# Mutating a minibinder against a Brassica RNase H type-1 domain

The surface this binder covers has an exposed strand, around target Arg53 to Ser58, and next to it the end of a helix and the following loop, from Gln80 to Lys87. The target is an RNase H type-1 domain-containing protein from Brassica, possibly just one domain of it, and the binder has 94 residues. Every structure here is a prediction and every binding outcome is inferred from one, with nothing measured.

Target sequence: MVLQRVSRPAPETIQDALPHEVQLYCIVDASWKSPSEKIGIGWSLYSKEGTLRLQGSSTMDATGTPLVAEAVAMWKAVCQLHRLCYKNVTFVGDCLKLVQQLECSMEDKQHIEDYISEASSTIHDIKVVAMKNHYAFNNVPRIFINVVDSLAKNARTNNQ

Starting binder: SYSDYSKQDLLAMLLIFGYSEENPDDFKDIKINFNAKDVSEEEIKKRIREIAKEYKEEYKKQGKKLTPEDLREKVDNMSDEELDKLLERIFGKR

Computed backbone of the complex, before any changes:
């Protein structure tokens, strides 16, 4: 008799990976090459039905690590949607550690890990804006981030 | 096919195209995805700018300047019927 592990089916769509109450989701990605080069960021806002509403991209100053680049990308997306008065948006990325820090309570500073301390002020600022706008954060598999990958890469490589 | 844009999407369109001259750097890197069937993207942008201009002129007649915050309140207070009429004006019939 062979015992087999029972695995849950992988989500087929990003909607399957998100809570059912999510109405708007924003996919965020950063493109980082080296500590001395500018980064690219990209984001795309979708309805729960998967209809693309808005997208943005920017070239931003170099960061020391890819983790800081992901935090800067999230900050830019949050700021731009805040300025457009969007509320109740779930921002998604593939960096689990960043998402975990963004999900921590503002009052629960004991769980902030040392290795993302360079991004701590950026993470704080994201959380302040997120509280004002009812933003949420979620981690999703990389396959779902690929749709914004070219936005971030093009922003980095075009250096404009 | 027909757009399913919401009040939030209408507000974003009005902010981007109605206030671009006042705040060019704030919105220059943002692209709206228009799923319009038979209306060109340039015509859609023109219609959005016309709506924003009408609202600004309405406020000017009252001695007021229409701020982004005032615009948000105006859109939030729209009925579903008003929203539907504006979306039909922007994107055409469904």
């Amino acid at each position: 008799m062979v015992l087999q592990r029972v695995s849950r089916p992988a989500p087929e769509t990003i909607q399957d990976a998100l809570p059912h109450e999510v109405q708007l989701y924003c996919i965020v990605d950063a493109s980082w090459k080296s500590p001395s080069e500018k980064i690219g960021i990209g984001w795309s806002l979708y309805s729960k039905e998967g209809t693309l509403r808005l997208q943005g991209s920017s070239t931003m100053d170099a960061t020391g690590t890819p983790l800081v680049a992901e935090a800067v990308a999230m900050w830019k997306a949050v700021c731009q949607l805040h300025r457009l008065c969007y509320k109740n948006v779930t921002f998604v990325g593939d960096c689990l550690k960043l998402v975990q820090q963004l999900e921590c309570s503002m009052e629960d500073k004991q769980h902030i890990e040392d290795y993302i301390s360079e991004a701590s002020s950026t993470i704080h600022d994201i959380k302040v804006v997120a509280m004002k706008n009812h933003y949420a954060f979620n981690n999703v598999p990389r396959i779902f981030i690929n749709v914004v990958d070219s936005l971030a890469k093009n922003a980095r490589t075009n250096n404009q | 096919s027909y757009s399913d844009y919401s009040k939030q999407d209408l507000l974003a369109m009005l902010l981007i195209f109605g206030y671009s001259e006042e705040n060019p750097d704030d919105f220059k890197d943002i692209k709206i995805n228009f799923n319009a069937k038979d209306v060109s993207e340039e015509e859609i942008k023109k219609r959005i700018r016309e709506i924003a201009k009408e609202y600004k002129e309405e406020y000017k007649k009252q001695g007021k300047k229409l701020t982004p915050e005032d615009l948000r309140e105006k859109v939030d207070n729209m009925s579903d019927e008003e929203l539907d009429k504006l979306l039909e004006r922007i994107f055409g019939k469904r």

At the start, binder residues 29 to 33 run alongside the target strand and share backbone hydrogen bonds with it, while the binder's first helix lies across target Leu84, Cys85 and Tyr86. Each mutant is compared with the parent sequence, meaning the best design so far.

## D9Q and N23D

Binder Asp9, in the first helix, rests against target Arg53, forms a salt bridge with it and hydrogen-bonds to Tyr86. Binder Asn23 is a loop residue with no consistent contact. The prediction for D9Q with N23D: no change in binding.

Gln9 keeps the packing and the hydrogen bond but, being neutral, gives up the salt bridge. Asp23 gains one with target Arg83. Elsewhere, binder Asp26 picks up target Lys76 and Gln80, while binder Asp4 lets go of Arg53. The gains and losses may simply cancel, and the parent stays.

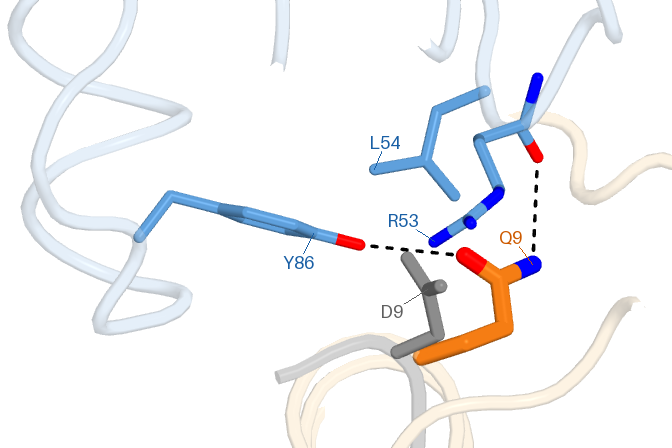
D9Q beside target Arg53, Leu54 and Tyr86, with the old side chain in gray, the new one in orange and target residues in blue. Dashes in these pictures mark polar contacts in a single prediction; some don't hold up in repeat predictions, and the text doesn't count them.

## N23R and I32L

Binder Asn23 is again free of the target, whereas Ile32, in the binder's strand, lies against target Leu54. The N23R/I32L mutant is predicted to be far less able to bind the target.

Neither new side chain holds a contact, and the binder shifts on the target, with its Met13 now meeting Leu84 and its Glu69 meeting Cys85. Isoleucine's beta-branched shape suits a strand, and leucine may fit less well there. Arg23 could also be unwelcome near target Arg83. Either could be responsible, and both are dropped.

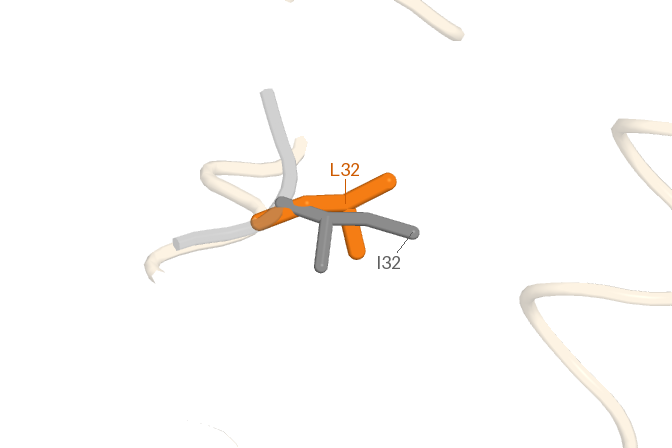
I32L, with the old binder overlaid on the new pose and no target residue near enough to draw.

## L15R

Binder Leu15, in the first helix, makes a hydrophobic contact with target Leu84. With L15R, predicted binding is on a par with the parent sequence, which is retained.

Arg15 hydrogen-bonds to the backbone of target Arg83 and leans on Cys85. A long, flexible side chain can apparently replace the Leu84 contact with others of similar worth.

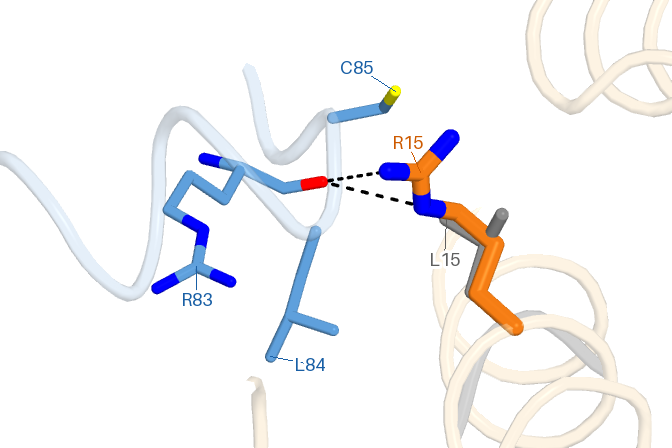
L15R with target Arg83, Leu84 and Cys85.

## L11Y

One turn earlier in that helix, binder Leu11 touches target Cys85. Here L11Y keeps predicted binding steady.

The ring reaches both Leu84 and Cys85, and binder Phe27 gains contact with target Arg83, but binder Ile30 loses Leu84. The packing seems to be redistributed without net benefit, so the parent keeps leucine.

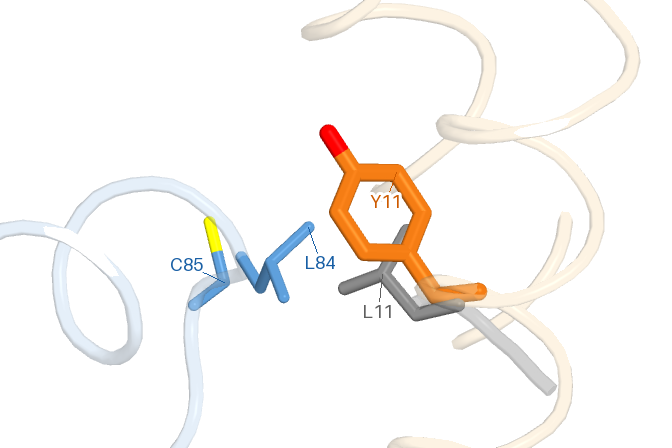
L11Y with target Leu84 and Cys85.

## N33M

Binder Asn33, in the strand, lies against target Leu52 and hydrogen-bonds to its backbone, while its own backbone pairs with that of Arg53. Adding N33M should make binding no different.

Methionine loses the hydrogen bond to Leu52 but packs against both Leu52 and Arg53. The backbone pairing survives, which may be why the exchange is tolerated. It is not carried forward.

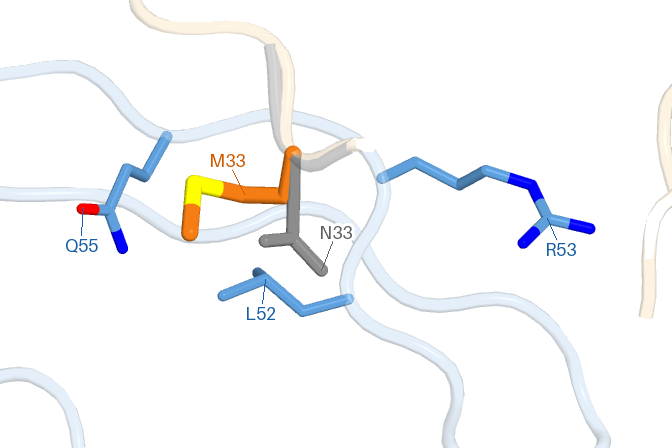
N33M with target Leu52, Arg53 and Gln55.

## L11F and A12D

In the binder's first helix, Leu11 touches target Cys85 and Ala12 sits against Tyr86. Put simply, L11F with A12D is predicted to make the binder stick much less tightly.

Phe11 still touches Cys85. Asp12 forms a salt bridge with target Arg53, hydrogen-bonds to Tyr86 and presses against Leu54 and Tyr86, while binder Asp4 loses Arg53. That sounds productive, but a carboxylate among hydrophobic side chains pays heavily for shedding its water. Since a ring at position 11 is tolerated in L11Y, Asp12 is the likelier cause, though it is not tested alone. Neither mutation is kept.

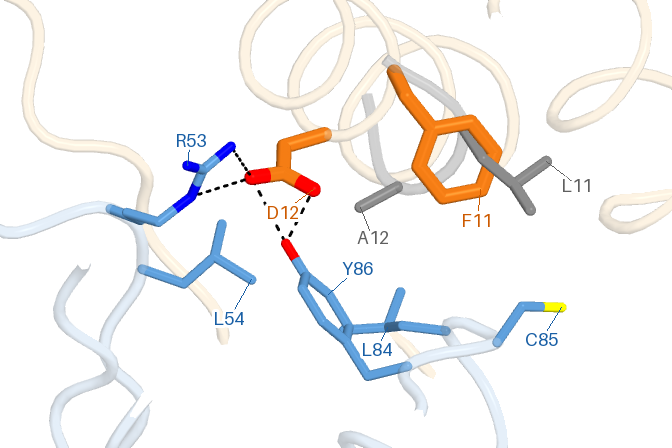
A12D and L11F with target Arg53, Leu54, Leu84, Cys85 and Tyr86.

## D9I and I30L

Binder Asp9 engages target Arg53 and Tyr86, and Ile30, in the binder's strand, nestles among target Trp43, Gln80 and Leu84. The prediction for D9I with I30L: a worse binder.

Ile9 still lies against Arg53 but can form neither the salt bridge nor the hydrogen bond. Leu30 retains only Trp43. Binder Tyr5 finds target Gln23 and Leu24, which does not appear to compensate. Lost polar bonds and a poorer hydrophobic fit are both plausible causes, and the parent stands.

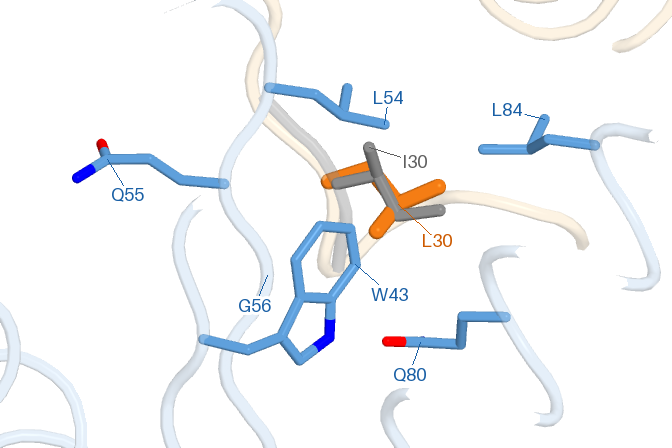
I30L with target Trp43, Leu54, Gln80, Leu84 and nearby strand residues.

## F27Y and L83F

Binder Phe27, in the loop before the strand, rests on target Leu84. The binder's own Leu83, in its fourth helix, has no regular contact with the target. The F27Y/L83F mutant is predicted to be better able to bind, and it becomes the parent sequence.

Tyr27 keeps Leu84 and also lies against target Arg83. A ring with a polar tip is a reasonable match for a leucine next to an arginine. Phe83 stays off the interface but could alter the binder's internal packing, so the gain belongs to the pair.

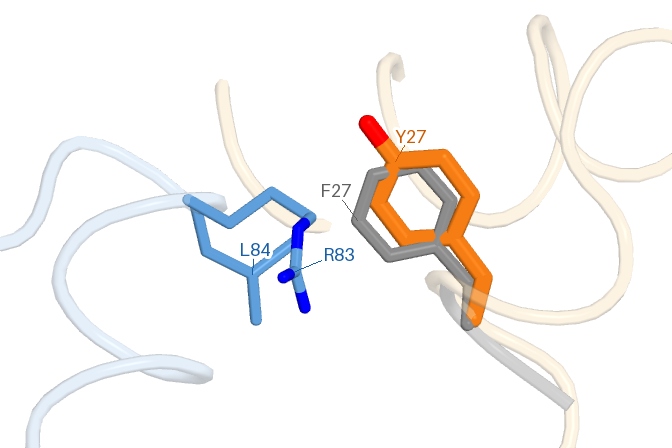
F27Y with target Arg83 and Leu84.

## A12I

In the new parent, binder Ala12 sits against both target Leu84 and Tyr86. For A12I, the computed result is a large loss of binding relative to the parent sequence, and alanine stays.

Ile12 adds target Leu54 to those contacts, but its neighbors suffer. Binder Tyr5 loses Arg53, Gln8 loses its hydrogen bond to the Lys87 backbone, and Ile16 loses Leu84. The likely explanation is that the extra bulk wedges the helix away. Together with the A12D-containing mutant, this suggests there is little room here for a larger side chain, whether charged or hydrophobic.

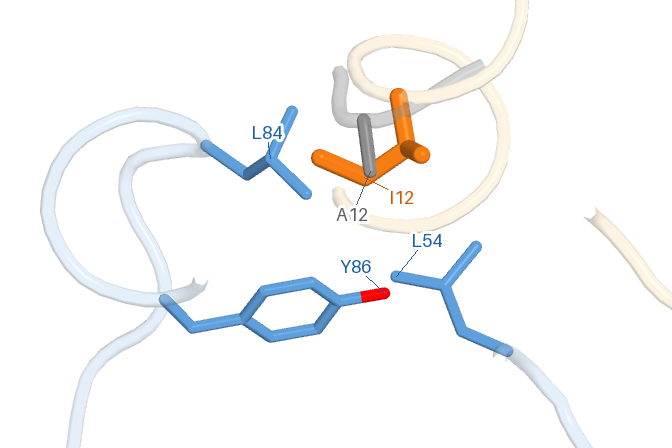
A12I with target Leu54, Leu84 and Tyr86.

## D70E

Binder Asp70, in the third helix, makes no lasting contact with the target. Here D70E leaves predicted binding where it is.

Glu70 is just as uninvolved. Keeping the charge and adding a methylene away from the interface would be expected to do little, and the parent is unchanged.

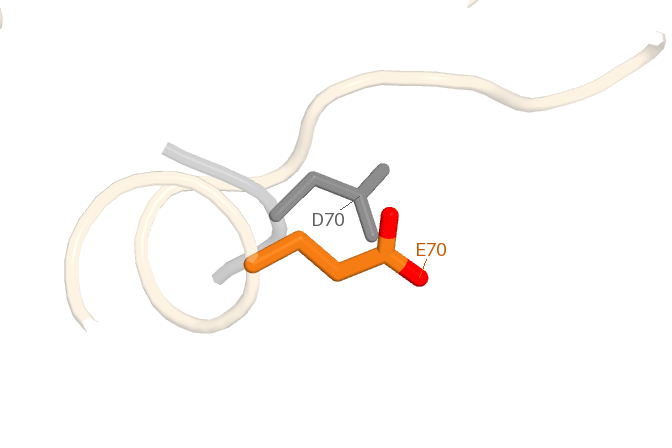
D70E, with no target residue close enough to show.

## L86Q

Binder Leu86 belongs to the fourth helix and does not engage the target. Adding L86Q should make binding neither tighter nor weaker.

Gln86 makes no contact either. Trading a hydrophobic side chain for a polar one here seems not to disturb the binding face, but the mutation is not adopted.

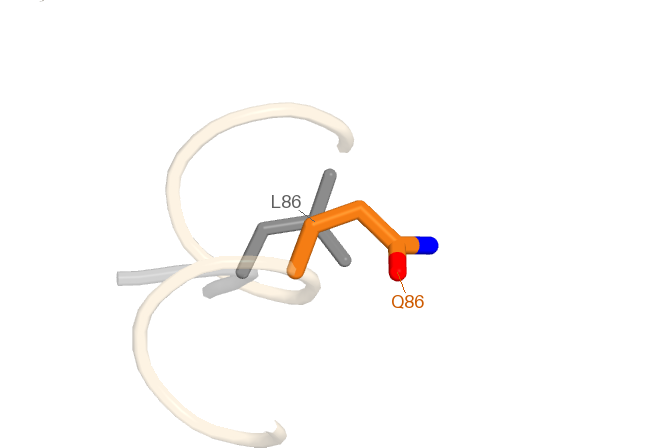
L86Q, with no target residue within drawing range.

## L11V

Back in the first helix, binder Leu11 lies against target Cys85. Put simply, L11V is predicted to make the binder stick more tightly, and this mutant becomes the parent sequence.

Val11 only grazes Leu84 and Cys85. Binder Arg72, in the third helix, gains a hydrogen bond to the Cys85 backbone, while binder Asn33 loses its bond to the Leu52 backbone. The shorter side chain may give Arg72 better access. However, the much larger tyrosine is neutral in the earlier background, so size alone does not account for the results at this position.

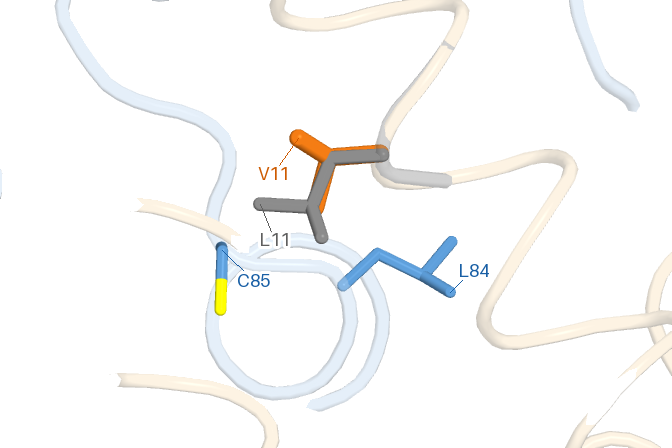
L11V with target Leu84 and Cys85.

## A36I

Binder Ala36, in the loop after the strand, has no stable target contact. The prediction for A36I: no change in binding.

Ile36 finds no partner on the target, so its added hydrophobic surface presumably contributes nothing there. The parent keeps alanine.

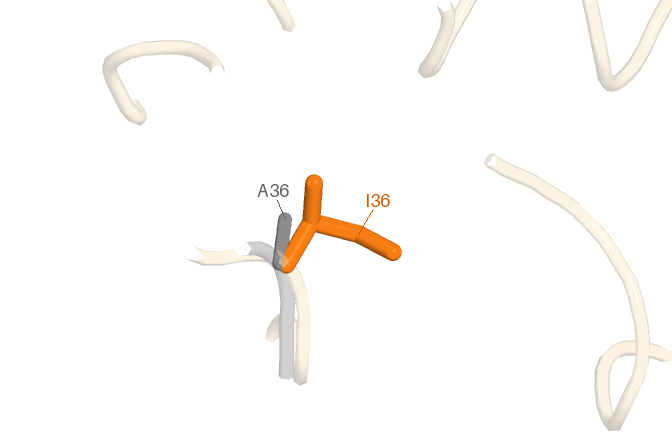
A36I, with no target residue near enough to include.

## Q62K

Binder Gln62, in the second helix, is clear of the interface. The Q62K mutant is expected to be just as able to bind the target.

Lys62 also stays clear, and its positive charge is probably too remote to matter. The parent is retained.

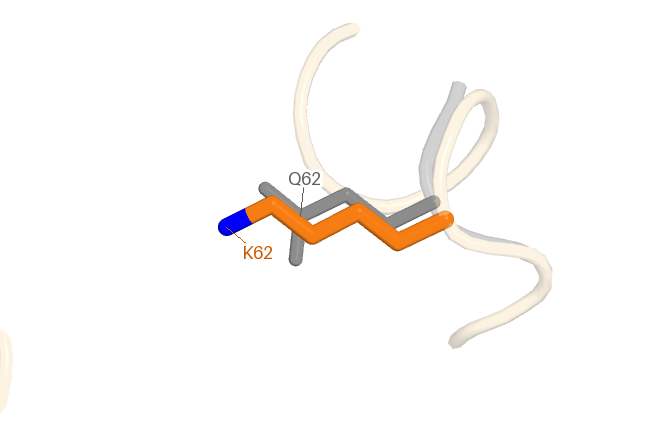
Q62K, with no target residue close enough to appear.

## L86Q on the L11V parent

Binder Leu86 still makes no consistent target contact in the parent that carries Val11. For L86Q in this background, predicted binding again matches the parent sequence.

Gln86 remains off the interface, in line with the earlier result, and is not carried forward.

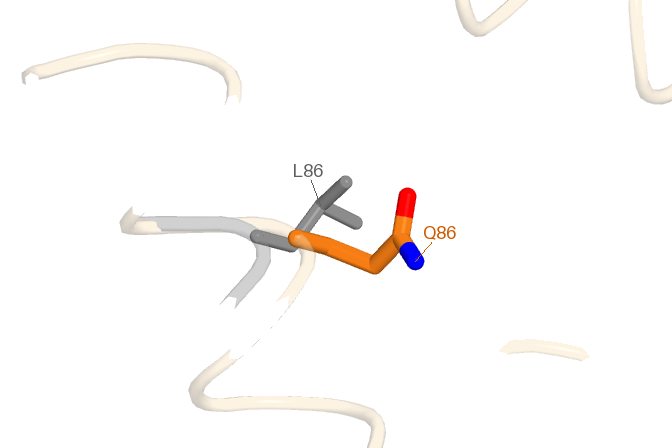
L86Q on the L11V parent, with no target residue close enough to draw.

## What this target wants from a binder

The best design carries L11V, F27Y and L83F. It is predicted to bind better than the starting binder, and its interface is modelled with confidence.

Final binder: SYSDYSKQDLVAMLLIFGYSEENPDDYKDIKINFNAKDVSEEEIKKRIREIAKEYKEEYKKQGKKLTPEDLREKVDNMSDEEFDKLLERIFGKR

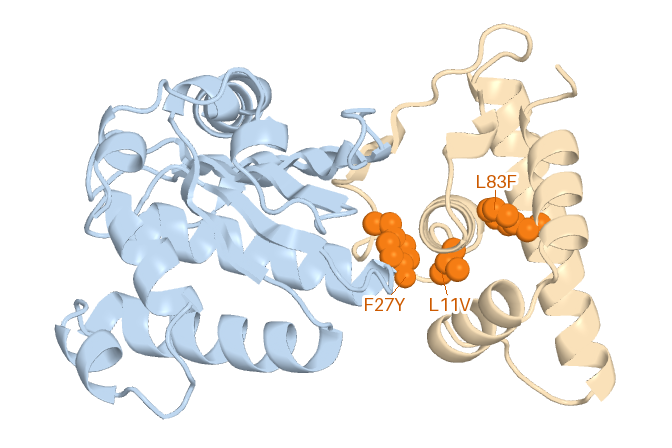
The whole final complex, with the target in pale blue, the binder in pale orange and side chains that differ from the start as orange spheres.

The predictions favor a binder that pairs with the target strand and covers target Leu84 with hydrophobic side chains. Binder Asp29, Lys31 and Asn33 supply the backbone pairing to target Ser57, Gln55 and Arg53. Between them, binder Ile30 fits against Trp43, Gln80 and Leu84, and Ile32 against Leu54. Both look best left as isoleucine, although each leucine swap comes with a second mutation.

Binder Ala12, Leu15, Ile16 and Tyr27 surround target Leu84. The models favor a very small residue at 12, valine at neighboring 11, and tyrosine at 27, the last tested only together with Phe83. Position 15 also accepts arginine, and position 33 methionine.

Around the rim, binder Asp9 and Asp26 complement target Arg53 and Arg83, while binder Gln8 and Arg72 hydrogen-bond to the backbone of target Lys87 and Cys85. Position 9 seems to suit a polar side chain that can bond to target Tyr86.

The predictions argue most clearly against bulk at position 12, and probably against charge there too, even when the new residue adds contacts. The mutations tried at binder positions 36, 62, 70 and 86, all off the interface, bring no predicted gain.